# Fitting a nanobody to the helical face of a Sulfurospirillum coiled-coil protein

A glutamate stands on a helix of this coiled coil domain-containing protein from Sulfurospirillum, a negative charge right beside a leucine and one turn from a small alanine. That mix of charged and greasy surface was the site for a 120-residue nanobody.

Target: MSDKELYIQKIQSEINEWKAQIELFRAKASSATADAKISINNNIKAFEEKVEEGKAKLEELSKSTESTFDSMKKTFETKWEIIKTAIKDTTKKLNA

Starting nanobody: QVQLQESGGGLVQPGGSLRLSCTASESIHSTSIMGWYRQISGKERELVARILGSSGITDYSDSVKGRFTITRDNTKNTVYLQMNSLKRGDTAVYYCNARQYSGYGAENIWGQGTQVTVSS

Predicted starting complex, target first:
Amino acid sequence: MSDKELYIQKIQSEINEWKAQIELFRAKASSATADAKISINNNIKAFEEKVEEGKAKLEELSKSTESTFDSMKKTFETKWEIIKTAIKDTTKKLNA
Amino acid sequence: QVQLQESGGGLVQPGGSLRLSCTASESIHSTSIMGWYRQISGKERELVARILGSSGITDYSDSVKGRFTITRDNTKNTVYLQMNSLKRGDTAVYYCNARQYSGYGAENIWGQGTQVTVSS
């Protein structure tokens, strides 16, 4: 497996993890009181928006060539760390 | 390719306890959701409890909250359902499920089921 393939597979696995978390947080929202549900749904929406942003960035990286991968990966990683941090913060709010 | 094998079902009196186990034939990714569904005779399969292996986030149906506890041991590829304070309405076939996301959606793997009968 190439370095590109391994890296993309790693990122896809992180996205799949977030999709699974969203599914469970939606179940939490459906059973919440009316007051709590608004806050939970707002945080789920923020989470979903970041996941979609991450998917779009991964799509861009997946179109790289052998000659462009390293440079596109560096640009991707900067944005990816911002996305991961935002999702981590949102996950803390949803678990609190 | 992955197969799920349930065990621990049986006959128990109301108020009794059972512990179900479900072991996967191969390692299941920690990002999967594993859990238990049940089919009460004449009804559709319904959620009982599920757990995300990586974070431990759980989801219980209202009918079992406070009575059932789901746990997962990723090193043994096993998920457990501790069922306490069993009621006659808990009589069902209990199915293990593993749910994994991919780029195009989620895939489900089902066990063959184990019977739980609550009767005096």

Residues are numbered sequentially along each chain, not by an antibody scheme. Every structure and binding effect described here was computed, not measured.

In the starting model, the nanobody's R50 and R99 formed salt bridges with that glutamate, E23, and its Y101 hydrogen-bonded to it. Binder residues I33, L52 and I57 covered the neighboring patch of target A20, Q21, L24 and F25, while binder T31 and S54 met target E17. In each round, a variant was compared with the reference, the best design up to then.

## Round 1: D59→T

With D59→T in CDR2, predicted affinity was far lower. The aspartate had only grazed target L24 and A27, yet the threonine variant had no reliable pose. Such light contact does not explain the loss, though the charge may have mattered within the nanobody itself.

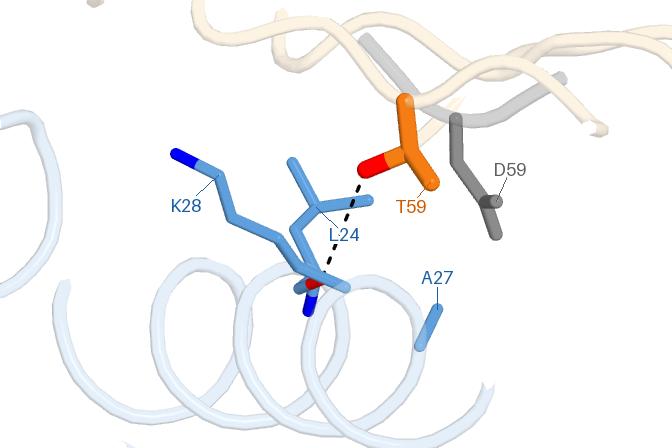
D59→T near target L24, A27 and K28, with the old side chain gray, the new one orange and target residues blue. Only one of the repeated predictions is pictured each time, with dashes for its possible hydrogen bonds; the text follows the consensus of the predictions, so the two can differ.

## Round 2: I57→L and G103→S

The pair I57→L in CDR2 and G103→S in CDR3 scored above the starting design and became the reference. I57 had rested against target Q21, L24 and F25, and leucine retained Q21 and F25. S103, like the glycine, merely brushed target Q12, N16 and K19. The contacts offered no clear reason for the gain, and neither mutation could be credited alone.

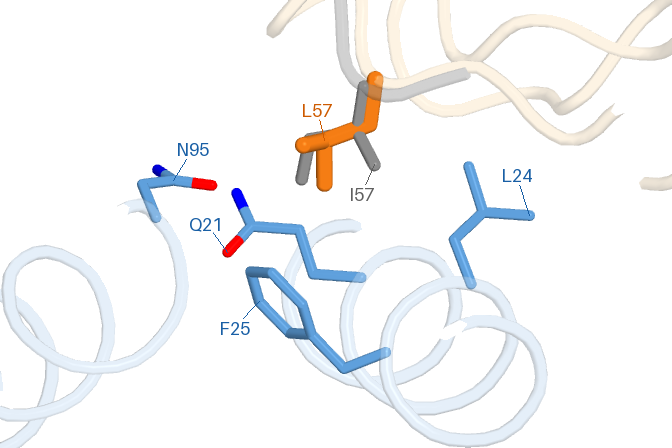
I57→L with target Q21, L24, F25 and N95.

## Round 3: L52→F

L52→F in CDR2 was strongly disfavored by the calculation. Leucine had nestled against target A20 and Q21, whereas phenylalanine left no dependable model of the complex. An alanine lets a partner come close to the helix, and a rigid ring probably needed more room than that approach allowed.

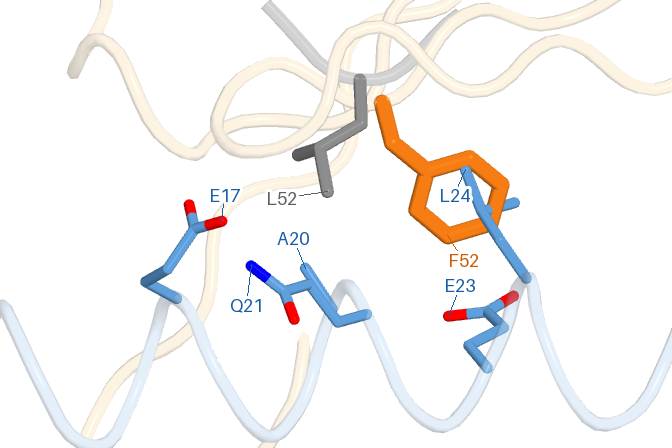
L52→F overlaid on the reference pose, with target E17, A20, Q21, E23 and L24.

## Round 4: I33→Y

The CDR1 mutation I33→Y scored far below the reference. Isoleucine had spanned target A20, E23 and L24. Tyrosine held only A20, adding a hydrogen bond to its backbone. Binder D59 gained contact with L24, but R50 lost L24, L52 lost Q21 and L57 lost F25. The larger side chain seemed to buy its hydrogen bond by disturbing the packing around it.

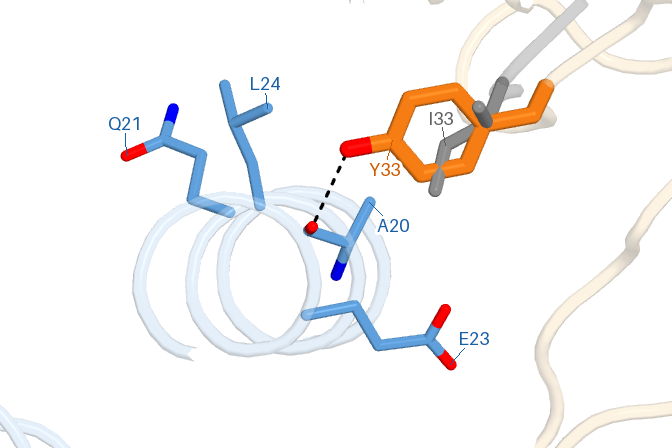
I33→Y with target A20, Q21, E23 and L24.

## Round 5: S30→K

After S30→K in CDR1, predicted affinity was higher, and the lysine was carried forward. Neither residue made lasting contact with the target. Extra positive charge might suit a site bearing E17 and E23, but the contacts did not establish a cause.

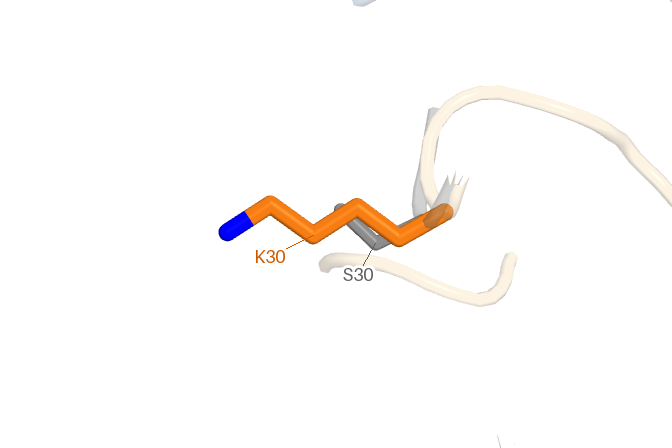
S30→K, with no target residue close enough to be drawn.

## Round 6: R99→K, S102→R and Y104→F

Together, the CDR3 mutations R99→K, S102→R and Y104→F were favored by the calculation, and all three entered the reference. K99 preserved the packing and salt bridge with target E23. R102 kept a hydrogen bond to target K19 through its own backbone, and position 104 stayed clear of the target.

The new contacts came from unchanged binder S103, which now hydrogen-bonded to target Q12 and, through its backbone, to K19. The loop may have settled more snugly, though no single mutation could be held responsible.

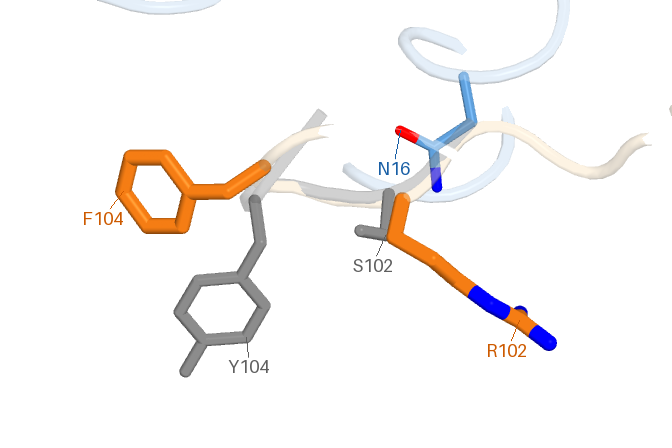
S102→R and Y104→F with target N16.

## Round 7: H29→S, R50→Y and K99→R

Combining H29→S in CDR1, R50→Y in CDR2 and K99→R in CDR3 made predicted affinity much lower. The variant could not be placed with confidence. H29 had only skimmed target S13, and arginine at 99 had already paired with target E23 in earlier designs. That left R50→Y as the likeliest cause, since it removed a charged partner of E23, but this round did not isolate it.

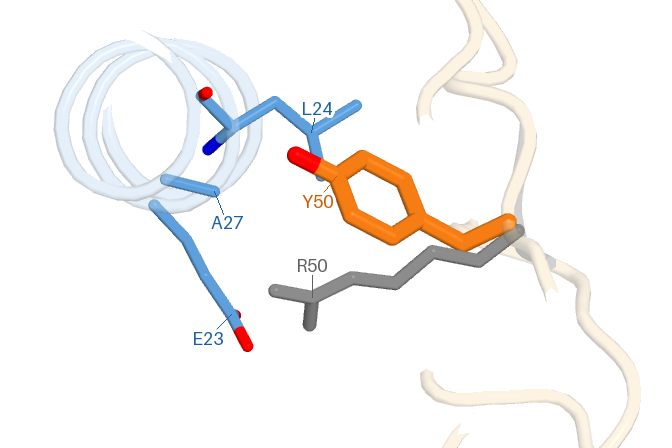
R50→Y overlaid on the reference pose, with target E23, L24 and A27.

## Round 8: Y101→F

Y101→F in CDR3 scored below the reference. Phenylalanine still lay across target N16, K19, A20 and E23 and kept its backbone hydrogen bond to N16. Without the hydroxyl, however, the hydrogen bond to E23 disappeared, and binder R50 also stopped packing against that glutamate. The ring apparently supplied the fit, while the hydroxyl helped organize the contacts around the carboxylate.

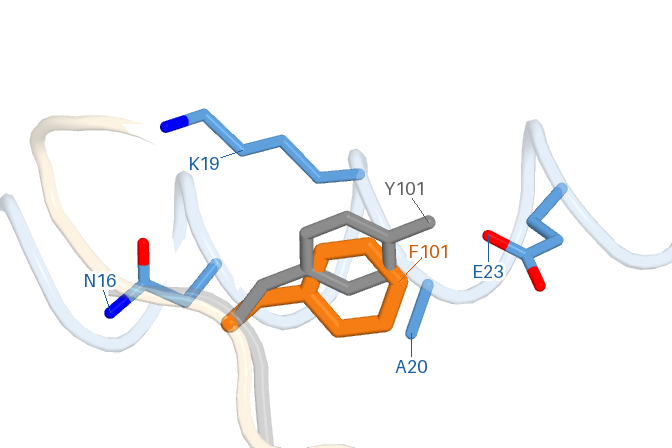
Y101→F with target N16, K19, A20 and E23.

## Round 9: S103→D

The calculation disfavored S103→D in CDR3. The backbone hydrogen bond to target K19 survived, but the hydrogen bond to target Q12 gave way to simple packing. Serine can donate as well as accept a hydrogen bond, while a charged aspartate only accepts and is costlier to pull out of water. Either difference could have mattered.

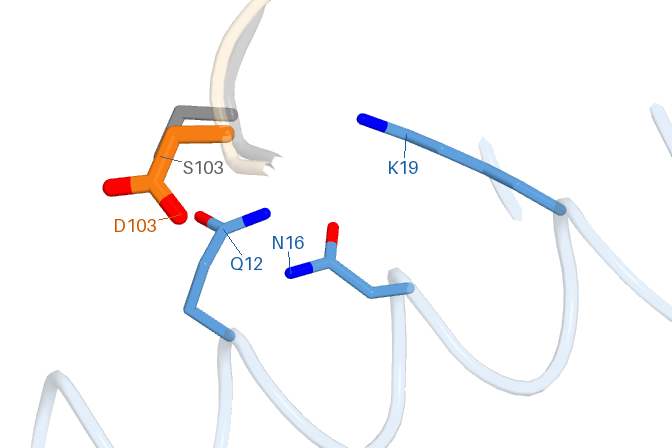
S103→D with target Q12, N16 and K19.

## Round 10: L52→F

L52→F, now tried on the updated reference, scored far below it. As in round 3, replacing the leucine that sat against target A20 and Q21 left no trustworthy pose. The intervening changes in CDR1 and CDR3 had evidently not made room for a ring.

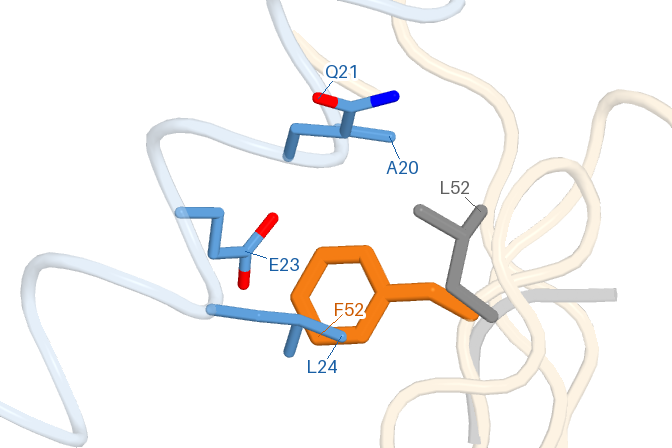
L52→F overlaid on the reference pose, with target A20, Q21, E23 and L24.

## Round 11: L57→N and Y101→F

For L57→N in CDR2 with Y101→F in CDR3, predicted affinity was sharply lower. No convincing pose emerged. L57 had been leaning on target F25, an aromatic surface for which polar asparagine is a poor match. Because Y101→F alone had cost less and preserved a pose, the asparagine probably added to the damage, though it was not tested separately.

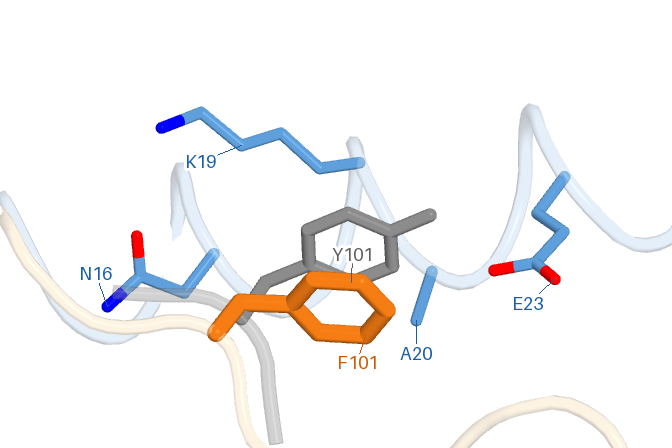
Y101→F overlaid on the reference pose, with target N16, K19, A20 and E23.

## Round 12: S54→T, Q100→L and R102→Y

S54→T in CDR2, joined by Q100→L and R102→Y in CDR3, was heavily disfavored by the calculation. Locally, little looked amiss. T54 kept the hydrogen bond to target E17 and added packing, Y102 kept the backbone bond to target K19, and L100 gave up only a faint touch on target N16.

Elsewhere, binder S103 gained packing on Q12, but R50 and Y101 no longer packed against E23, and L52 slipped off A20. The center of the interface appeared to loosen, with no way to assign that to one mutation.

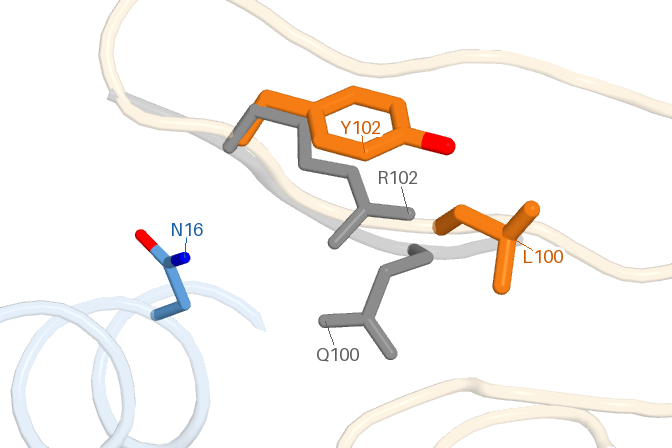
R102→Y and Q100→L with target N16.

## Round 13: T31→F

T31→F in CDR1 scored well below the reference, a large drop. Threonine had packed against target E17, and with phenylalanine the binding pose became uncertain. A bulky, nonpolar ring was plausibly a poor neighbor for that carboxylate.

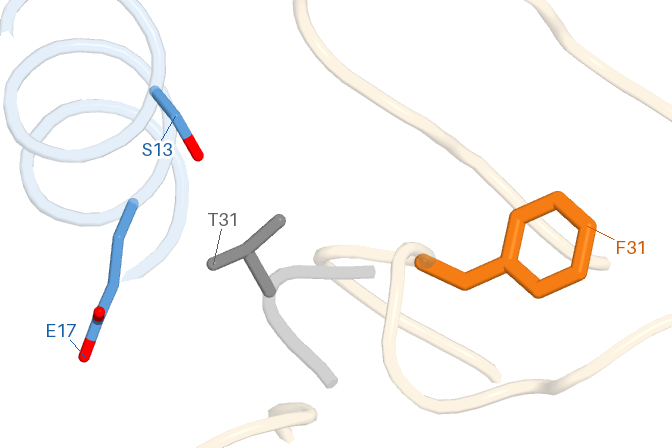
T31→F overlaid on the reference pose, with target S13 and E17.

## Round 14: H29→S

On its own, H29→S in CDR1 was favored by the calculation and joined the reference. Histidine had made glancing contact with target S13, and serine made no persistent contact, so the interface did not explain the gain. The result did suggest that this mutation had not caused the drop in round 7.

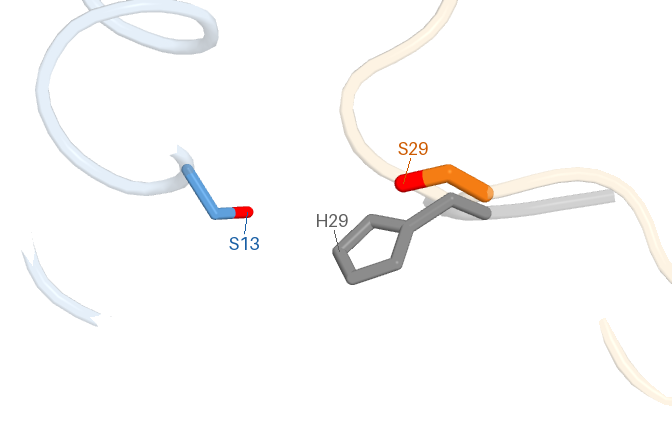
H29→S with target S13.

## Round 15: R50→Y

With R50→Y alone in CDR2, predicted affinity was far lower. Arginine had packed along target E23 and L24 while forming a salt bridge with E23. Tyrosine offered neither the charge nor the flexible reach, and no reliable pose remained. This mutation was probably enough to account for round 7.

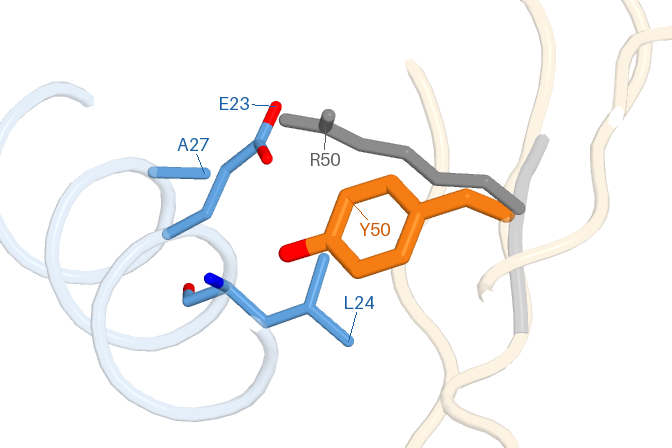
R50→Y overlaid on the reference pose, with target E23, L24 and A27.

## Round 16: K99→I

The calculation strongly disfavored K99→I in CDR3. Lysine had packed against target E23 and paired with its charge, but isoleucine made no stable target contact. Binder Y101 also lost its hydrogen bond and packing with E23. Since both arginine and lysine had served at 99, a long, positive side chain seemed to support the whole arrangement.

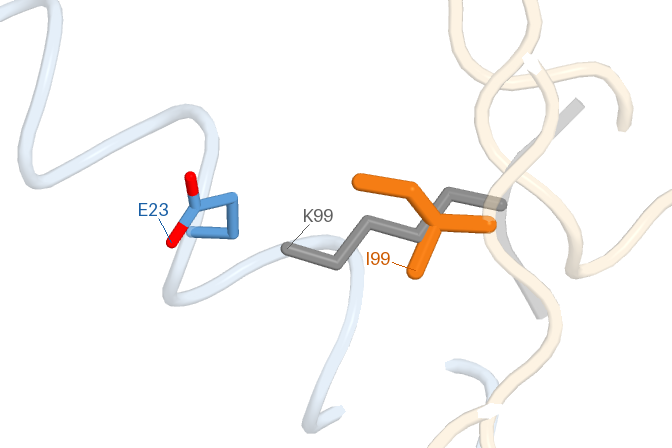
K99→I with target E23.

## Round 17: T31→V

T31→V in CDR1 scored far below the reference. Valine is nearly the same size as threonine, yet the variant had no credible pose, so bulk could not explain both losses at this position. Valine and phenylalanine both lack a hydroxyl. That group may suit the polar surroundings of target E17 or support the loop, although the modelled contact was only packing.

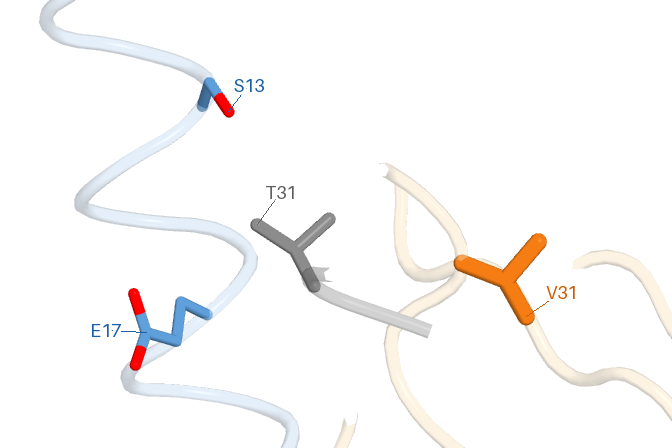
T31→V overlaid on the reference pose, with target S13 and E17.

## The resulting design

The best design was the reference from round 14, carrying H29→S, S30→K, I57→L, R99→K, S102→R, G103→S and Y104→F. Its predicted affinity was far higher than that of the starting nanobody, and its interface was modelled with confidence.

Final nanobody: QVQLQESGGGLVQPGGSLRLSCTASESISKTSIMGWYRQISGKERELVARILGSSGLTDYSDSVKGRFTITRDNTKNTVYLQMNSLKRGDTAVYYCNAKQYRSFGAENIWGQGTQVTVSS

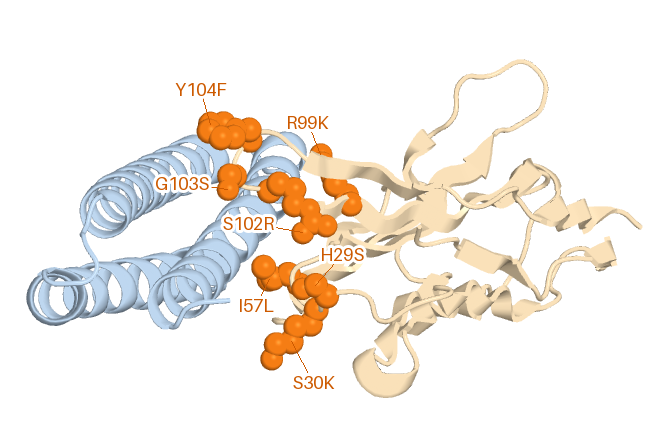
The whole final complex, with the target pale blue, the binder pale orange and side chains that differ from the start as orange spheres.

## What this target wants

Above all, the predictions favored surrounding target E23 with complementary side chains: arginine at binder position 50, lysine or arginine at 99, and tyrosine at 101. Beside that cluster, they favored medium-sized aliphatic residues, with I33 and L52 over target A20 and its neighbors, and leucine or isoleucine at 57 against target L24 and F25.

Toward the edges, the preferred designs had small hydroxyl-bearing residues: binder T31 and S54 at target E17, and S103 at target Q12. They also retained D59 by target A27 and used the CDR3 backbone to hydrogen-bond to target N16 and K19. Serine at 29 and lysine at 30 were favored without lasting contact.

The calculations argued against aromatic rings at binder positions 33 and 52, nonpolar replacements at 31, threonine at 59, aspartate at 103 and, less certainly, asparagine at 57. They consistently disfavored stripping a positive charge or the tyrosine hydroxyl from the partners of E23.